# How side chains shape a minibinder's interface with a tail assembly protein

The starting design is a 79-residue minibinder that rests two helices and the loop between them against its target, a tail assembly protein.

Target sequence: MTDILVLPCDLAPVGLCLAGARRWCSANNVDFKQFIDEGIPVTVLRATGCPLAERACQAAEERVRQEVDSGQQ

Starting binder sequence: SKSMFERYVDDAIELLDEADSFHAMDVMVENFKEFVRFQFGIDAEGLVELLRRSKKSSSLEEVKRRLRRFLERLVRANQ

The predicted pose of the binder on its target:
């Protein structure tokens, strides 16, 4: 039920950089400043259907899964 | 012709020039450090340290200048 947020830290592990993310946000009407400041929900990014957004979403989900598996937040 | 690393650094400089807060700079520098480590095997921890030190005593624009100079030196060291 909790919506997972894609954060800037999720990008580098999957070969994505913030300069590219800024260009992507502009092209897809996603708020880059919100991404920097707060993150973007996985559900919002998946709705775009973009393969690059999907890679970032999967990285965010893996990060959250690892946090649960380690018994931390 | 520019290498892929040089092109990435150019993009990073443009991004940092547009930053409107030290928080945005922190995020950008951390992403840069991780990205160049993963993609090029290049150590950019010095950039994170420079930002941490500089923002305590310098204006936003002075910090941007220092970060740009560091990035230019990093390119030269990795040619």
């Amino acid at each position: 039920m909790t919506d997972i947020l894609v954060l800037p830290c999720d990008l580098a592990p999957v070969g994505l950089c913030l300069a590219g993310a800024r260009r992507w946000c502009s092209a897809n009407n996603v708020d880059f400043k919100q991404f920097i400041d707060e993150g973007i929900p996985v559900t919002v990014l998946r709705a775009t259907g973009c393969p690059l957004a999907e890679r970032a979403c999967q990285a965010a989900e893996e990060r959250v899964r690892q946090e649960v598996d380690s018994g931390q937040q | 012709s520019k290498s892929m690393f040089e092109r990435y650094v150019d993009d990073a400089i443009e991004l940092l020039d547009e930053a409107d807060s030290f928080h945005a700079m922190d995020v950008m520098v951390e992403n840069f450090k991780e990205f160049v480590r993963f993609q090029f095997g290049i150590d950019a921890e010095g950039l994170v340290e420079l930002l941490r030190r500089s923002k305590k005593s310098s204006s936003l624009e002075e910090v941007k200048r220092r970060l740009r100079r560091f990035l230019e030196r990093l390119v030269r060291a990795n040619q």

All structures and binding effects described here are computed predictions rather than experimental measurements.

On binder helix 1, Tyr8 lies against target Cys17, and Leu15 meets target Leu18, Arg22 and Phe32. The binder's Asp11, Glu18 and loop residue Asp20 form salt bridges with target Arg23, Arg22 and Lys33, respectively. Binder helix 2 runs from His23 and Val27 beside target Ile36, through Met28 and Asn31 beside target Leu18, to Phe35 and Phe38 along the target's Ala12 to Cys17 stretch.

Each variant is made from, and compared with, the parent sequence, meaning the best design up to that point.

## 1. Glu18→Phe

Glu18→Phe, in binder helix 1, is predicted to be harmless but no improvement, so the parent sequence stays. The salt bridge to target Arg22 gives way to a ring lying against Arg22 and Phe32. The new packing may roughly repay the lost charge pair.

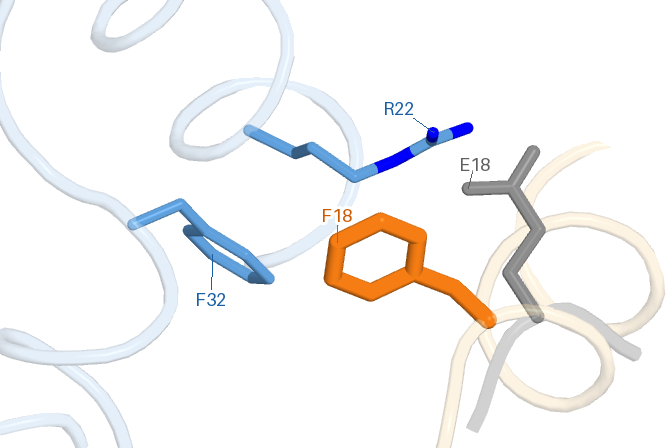
Glu18→Phe, with the old side chain in gray, the new one in orange, and target Arg22 and Phe32 in blue. Here and below, any dashes link polar atoms that lie close in one sampled model; the text counts only contacts that most of the models share.

## 2. Gln39→Asp

The modelled interaction gets weaker with Gln39→Asp in binder helix 2. Glutamine only grazes target Gly15, and aspartate finds no lasting partner. Binder Leu15 picks up target Ala19, but binder Phe38 comes away from target Ala12 and Pro13, so the cost may come from disturbing a neighbor.

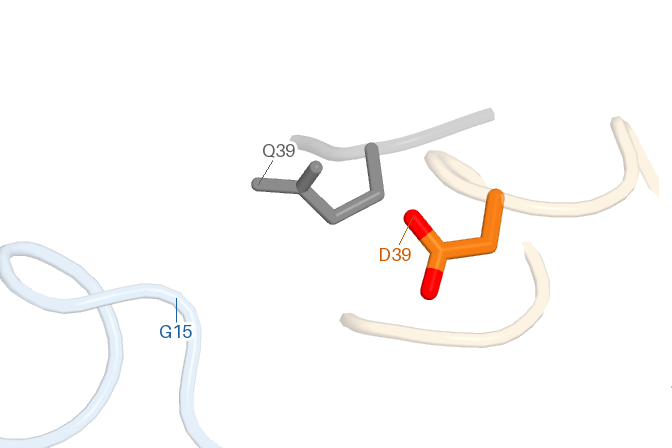
Gln39→Asp, shown with target Gly15.

## 3. Glu18→Asn

Glu18→Asn is predicted to weaken binding greatly. The parent's glutamate pairs with target Arg22, whereas this variant cannot be placed reliably on the target. A plausible reading is that asparagine offers neither the charge of glutamate nor the broad packing surface of phenylalanine.

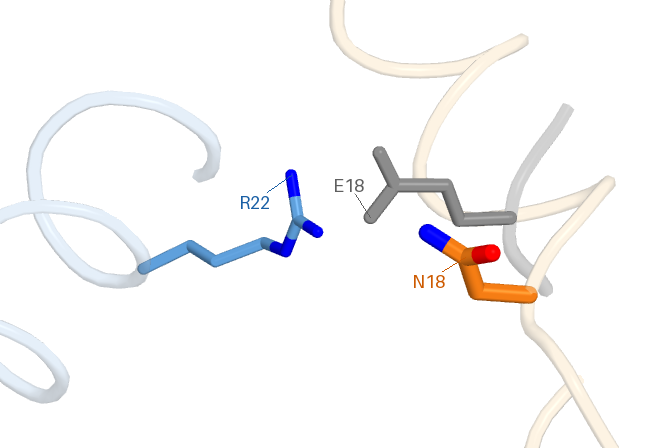
Glu18→Asn, shown with target Arg22.

## 4. Asp11→Lys

The predicted effect of Asp11→Lys, in binder helix 1, is strongly negative. Aspartate forms a salt bridge with target Arg23, and lysine would bring a positive charge toward that arginine. Repulsion is a likely cause, although the modelled complex is too uncertain to show where the lysine goes.

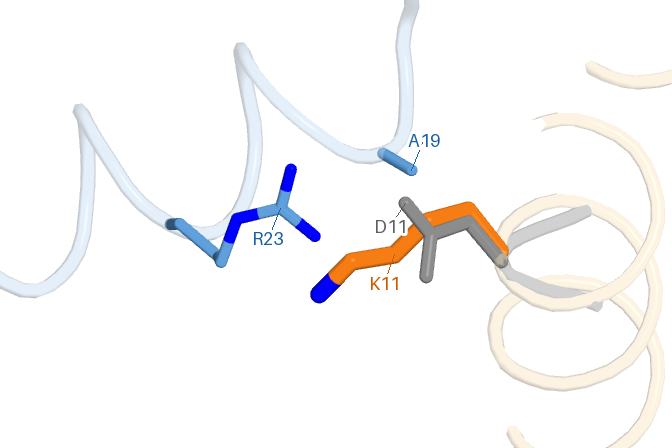
Asp11→Lys overlaid on the parent's pose, with target Ala19 and Arg23.

## 5. Glu34→Lys

In binder helix 2, Glu34→Lys is predicted to be harmful. The position is peripheral: glutamate brushes target Ala12, and lysine brushes Cys9 and Ala12. As in variant 2, binder Leu15 gains target Ala19 while binder Phe38 loses target Ala12 and Pro13. The repeated pattern suggests that keeping Phe38 seated matters.

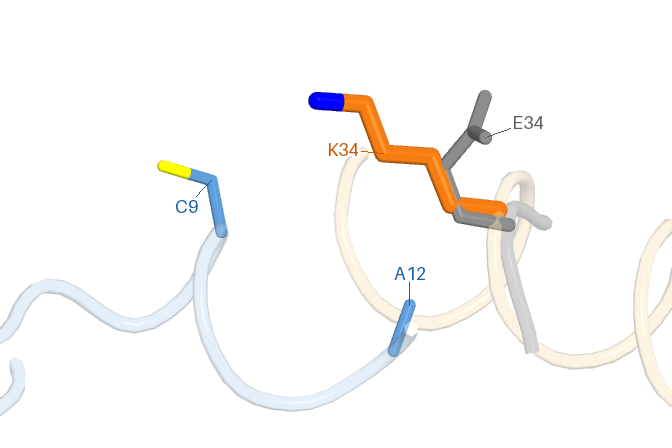
Glu34→Lys, shown with target Cys9 and Ala12.

## 6. Met28→Tyr

Met28→Tyr, in binder helix 2, is predicted to strengthen binding. Methionine contacts only target Leu18, while tyrosine keeps that contact and also reaches target Phe32 and Ile36. A broad, rigid ring probably covers this hydrophobic patch better than a slim, flexible chain. Tyr28 becomes part of the parent sequence.

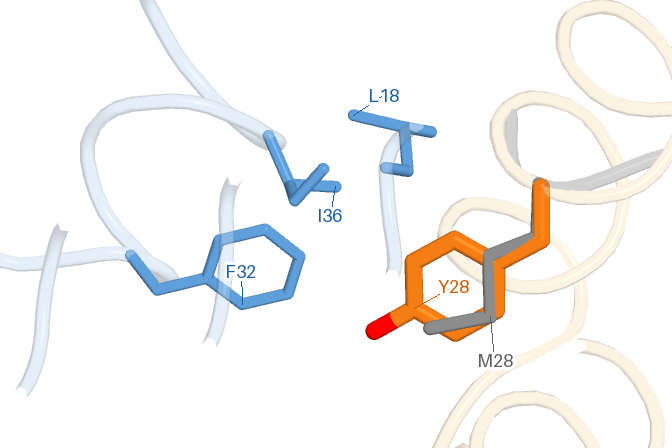
Met28→Tyr, shown with target Leu18, Phe32 and Ile36.

## 7. Leu15→Phe

With Leu15→Phe in binder helix 1, the modelled interaction gets much weaker. The ring retains leucine's contacts with target Arg22 and Phe32 but loses Leu18. Binder Tyr28 also loses target Phe32 and Ile36, and binder Phe35 loses target Gly15. Positions 15 and 28 share one patch, so extra bulk at the first may displace the second.

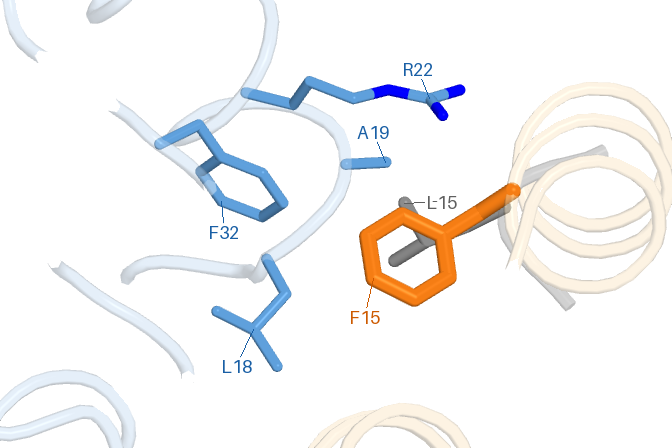
Leu15→Phe, shown with target Leu18, Ala19, Arg22 and Phe32.

## 8. Tyr28→Arg

Tyr28→Arg is predicted to be very harmful. Tyrosine covers target Leu18, Phe32 and Ile36, and with arginine no dependable bound arrangement emerges. This patch accepts methionine and favors tyrosine, so the likely problem is burying a charge among nonpolar side chains.

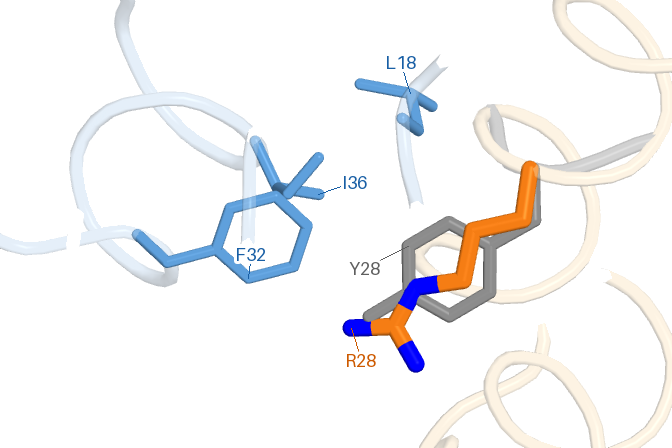
Tyr28→Arg overlaid on the parent's pose, with target Leu18, Phe32 and Ile36.

## 9. Asn31→Ser

The predicted effect of Asn31→Ser, in binder helix 2, is about neutral. In the parent, asparagine touches target Cys17 and Leu18 and hydrogen-bonds to the Leu18 backbone. Serine still touches Leu18 without that bond, and binder Leu15 gains target Ala19. The hydrogen bond appears dispensable, at least with a small replacement. The parent sequence keeps Asn31.

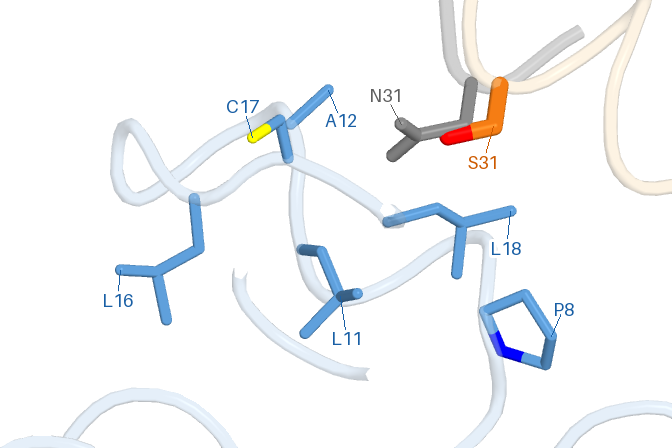
Asn31→Ser, with surrounding target residues including Leu16, Cys17 and Leu18.

## 10. Phe35→Asp

Phe35→Asp, in binder helix 2, is predicted to weaken binding sharply. The ring spans target Gly15, Leu16 and Cys17, while aspartate reaches only Cys17. On the other helix, binder Tyr8 loses target Cys17 and binder Asp11 loses its salt bridge to target Arg23. A flat ring on this target loop may help hold both helices in position.

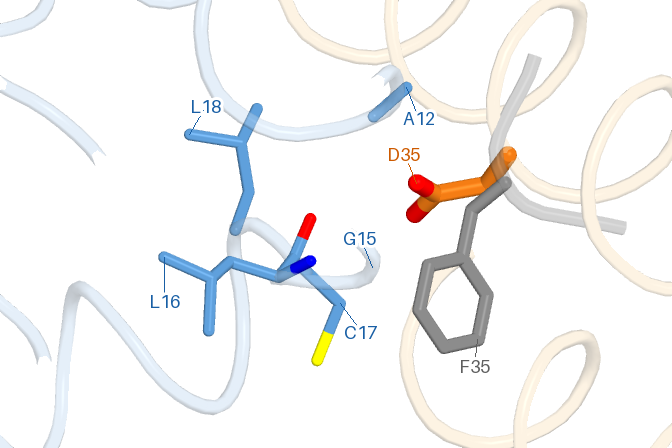
Phe35→Asp, shown with target Ala12 and Gly15 through Leu18.

## 11. Val27→Leu

Val27→Leu makes the modelled interaction much weaker. From binder helix 2, valine contacts both target Pro8 and Ile36, whereas leucine retains only Ile36. Both side chains are hydrophobic, which points to shape: valine is shorter and branches closer to the backbone, and it may fit a space that leucine cannot.

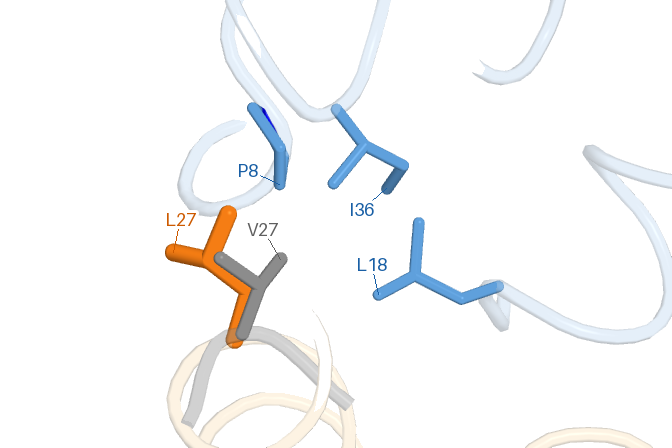
Val27→Leu, shown with target Pro8, Leu18 and Ile36.

## 12. Phe35→Tyr

Phe35→Tyr is predicted to be harmless, with no clear gain, and Phe35 stays. Either ring lies across target Gly15, Leu16 and Cys17. Together with the aspartate result, this suggests that the aromatic face does the work and an added hydroxyl matters little.

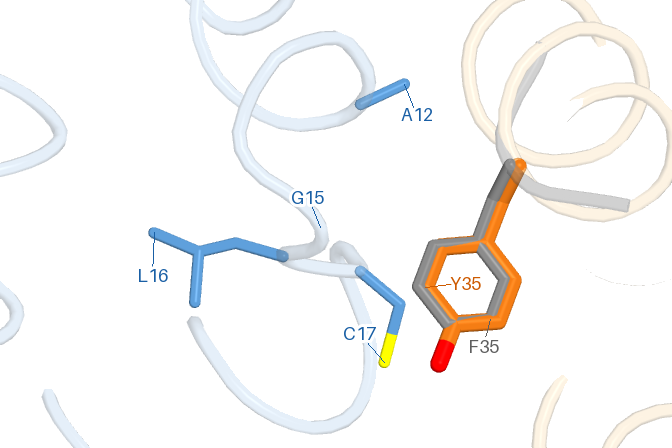
Phe35→Tyr, shown with target Ala12, Gly15, Leu16 and Cys17.

## 13. Asn31→Leu

For Asn31→Leu, the predicted effect is strongly negative. Asparagine sits against target Cys17 and Leu18, but the variant's placement is too uncertain for its contacts to be read. Serine gives up the backbone hydrogen bond at no clear cost, so leucine's nonpolar bulk near the target backbone is the likelier problem.

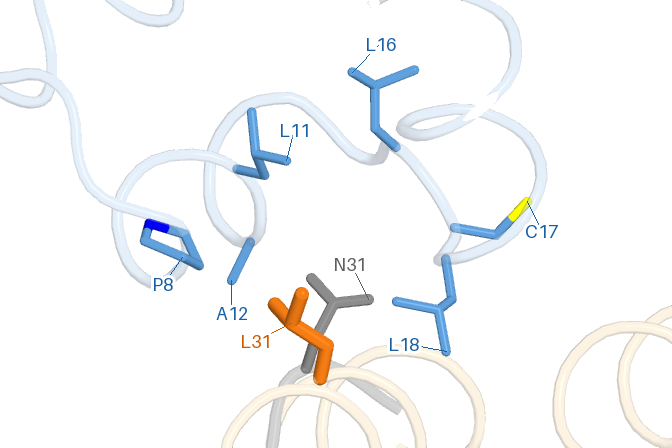
Asn31→Leu, with surrounding target residues including Cys17 and Leu18.

## 14. Val27→Tyr

Val27→Tyr is predicted to be very harmful. Tyrosine keeps valine's contact with target Pro8 but loses Ile36. Binder Asn31 gains a hydrogen bond to the target Leu16 backbone and binder Glu34 settles against target Ala12, while binder Phe38 loses target Pro13. Helix 2 seems to shift around the ring, and neither larger residue tried here bridges Pro8 and Ile36.

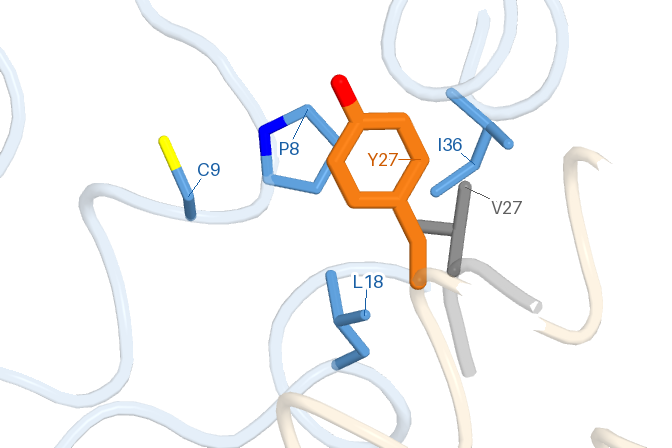
Val27→Tyr, shown with target Pro8, Cys9, Leu18 and Ile36.

## 15. Asn31→Gln

Asn31→Gln is predicted to weaken binding. The longer amide touches target Pro8 and Leu18, giving up Cys17 and the Leu18 backbone hydrogen bond. Binder Phe35 gains target Ala12, but binder His23 loses its hydrogen bond to the target Ile36 backbone. One extra methylene may be enough to nudge the helix.

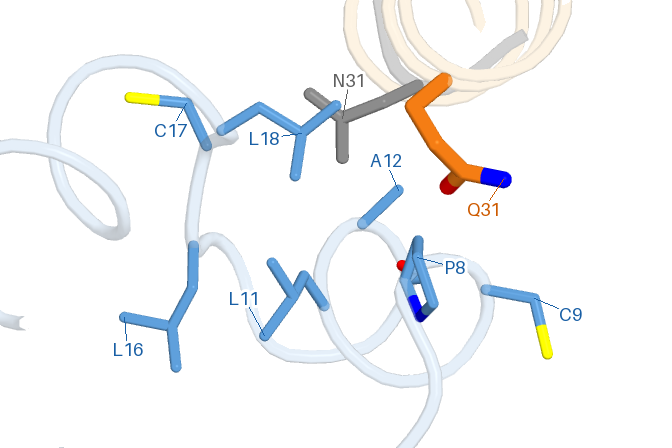
Asn31→Gln, with surrounding target residues including Pro8, Cys17 and Leu18.

## 16. Asn31→Phe

The modelled interaction gets much weaker with Asn31→Phe. The ring reaches target Leu11 and Ala12 as well as Cys17 and Leu18, but the backbone hydrogen bond is gone, and so is the salt bridge from binder Asp11 to target Arg23. Wider local contact apparently comes at the expense of overall fit, consistent with limited room here.

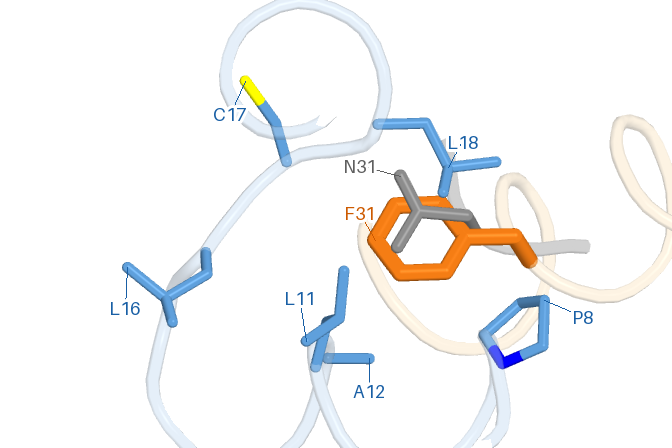
Asn31→Phe, with surrounding target residues including Leu11, Ala12, Cys17 and Leu18.

## 17. Glu18→Asp

Glu18→Asp is predicted to be helpful. Both acids form a salt bridge with target Arg22, so the contacts alone do not explain the gain. The shorter side chain may make the pair with better geometry or less loss of flexibility. Asp18 joins Tyr28 in the parent sequence.

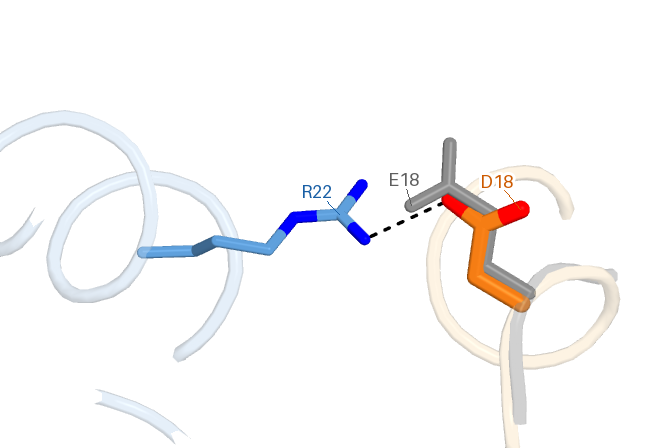
Glu18→Asp, shown with target Arg22.

## 18. Tyr8→His

The predicted effect of Tyr8→His, in binder helix 1, is positive, and the mutation is kept. Tyrosine rests against target Cys17, whereas histidine only skims it. That reduced contact does not account for the improvement, though a smaller, more polar ring may be easier to accommodate at this edge.

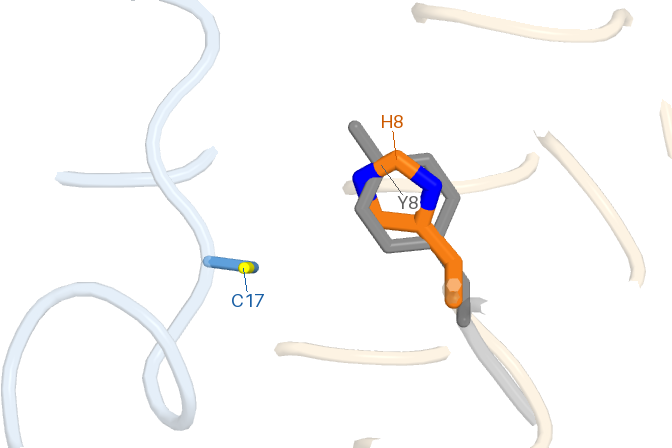
Tyr8→His, shown with target Cys17.

## The best design and what the target wants

The best design overall carries Tyr8→His + Glu18→Asp + Met28→Tyr, and its modelled interaction is much stronger than that of the starting design. Its interface is predicted with confidence.

Final binder sequence: SKSMFERHVDDAIELLDDADSFHAMDVYVENFKEFVRFQFGIDAEGLVELLRRSKKSSSLEEVKRRLRRFLERLVRANQ

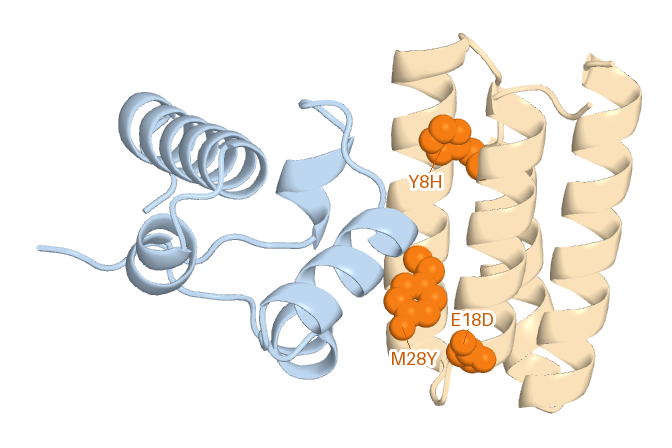
The final complex, with the target in pale blue, the binder in pale orange, and binder His8, Asp18 and Tyr28 as orange spheres.

The predictions favor closely fitted side chains over the target's hydrophobic patch of Leu18, Phe32 and Ile36. On the binder, that means leucine at 15, tyrosine at 28 and a compact valine at 27, bridging target Pro8 and Ile36. Farther along helix 2, they favor a small polar residue at 31 (asparagine or serine) and an aromatic ring at 35 (phenylalanine or tyrosine). Binder Phe38 stays against target Ala12 and Pro13, and binder His23 keeps its hydrogen bond to the target Ile36 backbone, although neither is varied directly.

Around that core, the predictions favor acids facing the target's basic residues. Binder Asp11 pairs with target Arg23, and aspartate is the best residue tried at binder position 18, opposite target Arg22. Binder Asp20, also never varied, pairs with target Lys33. At binder position 8, histidine is preferred to tyrosine.

The binder changes they argue against are extra bulk at 15, 27 or 31, charged replacements for the rings at 28 and 35, a positive charge at 11, and asparagine at 18. They also disfavor Lys34 and Asp39, which hardly contact the target themselves but coincide with Phe38 lifting away from it.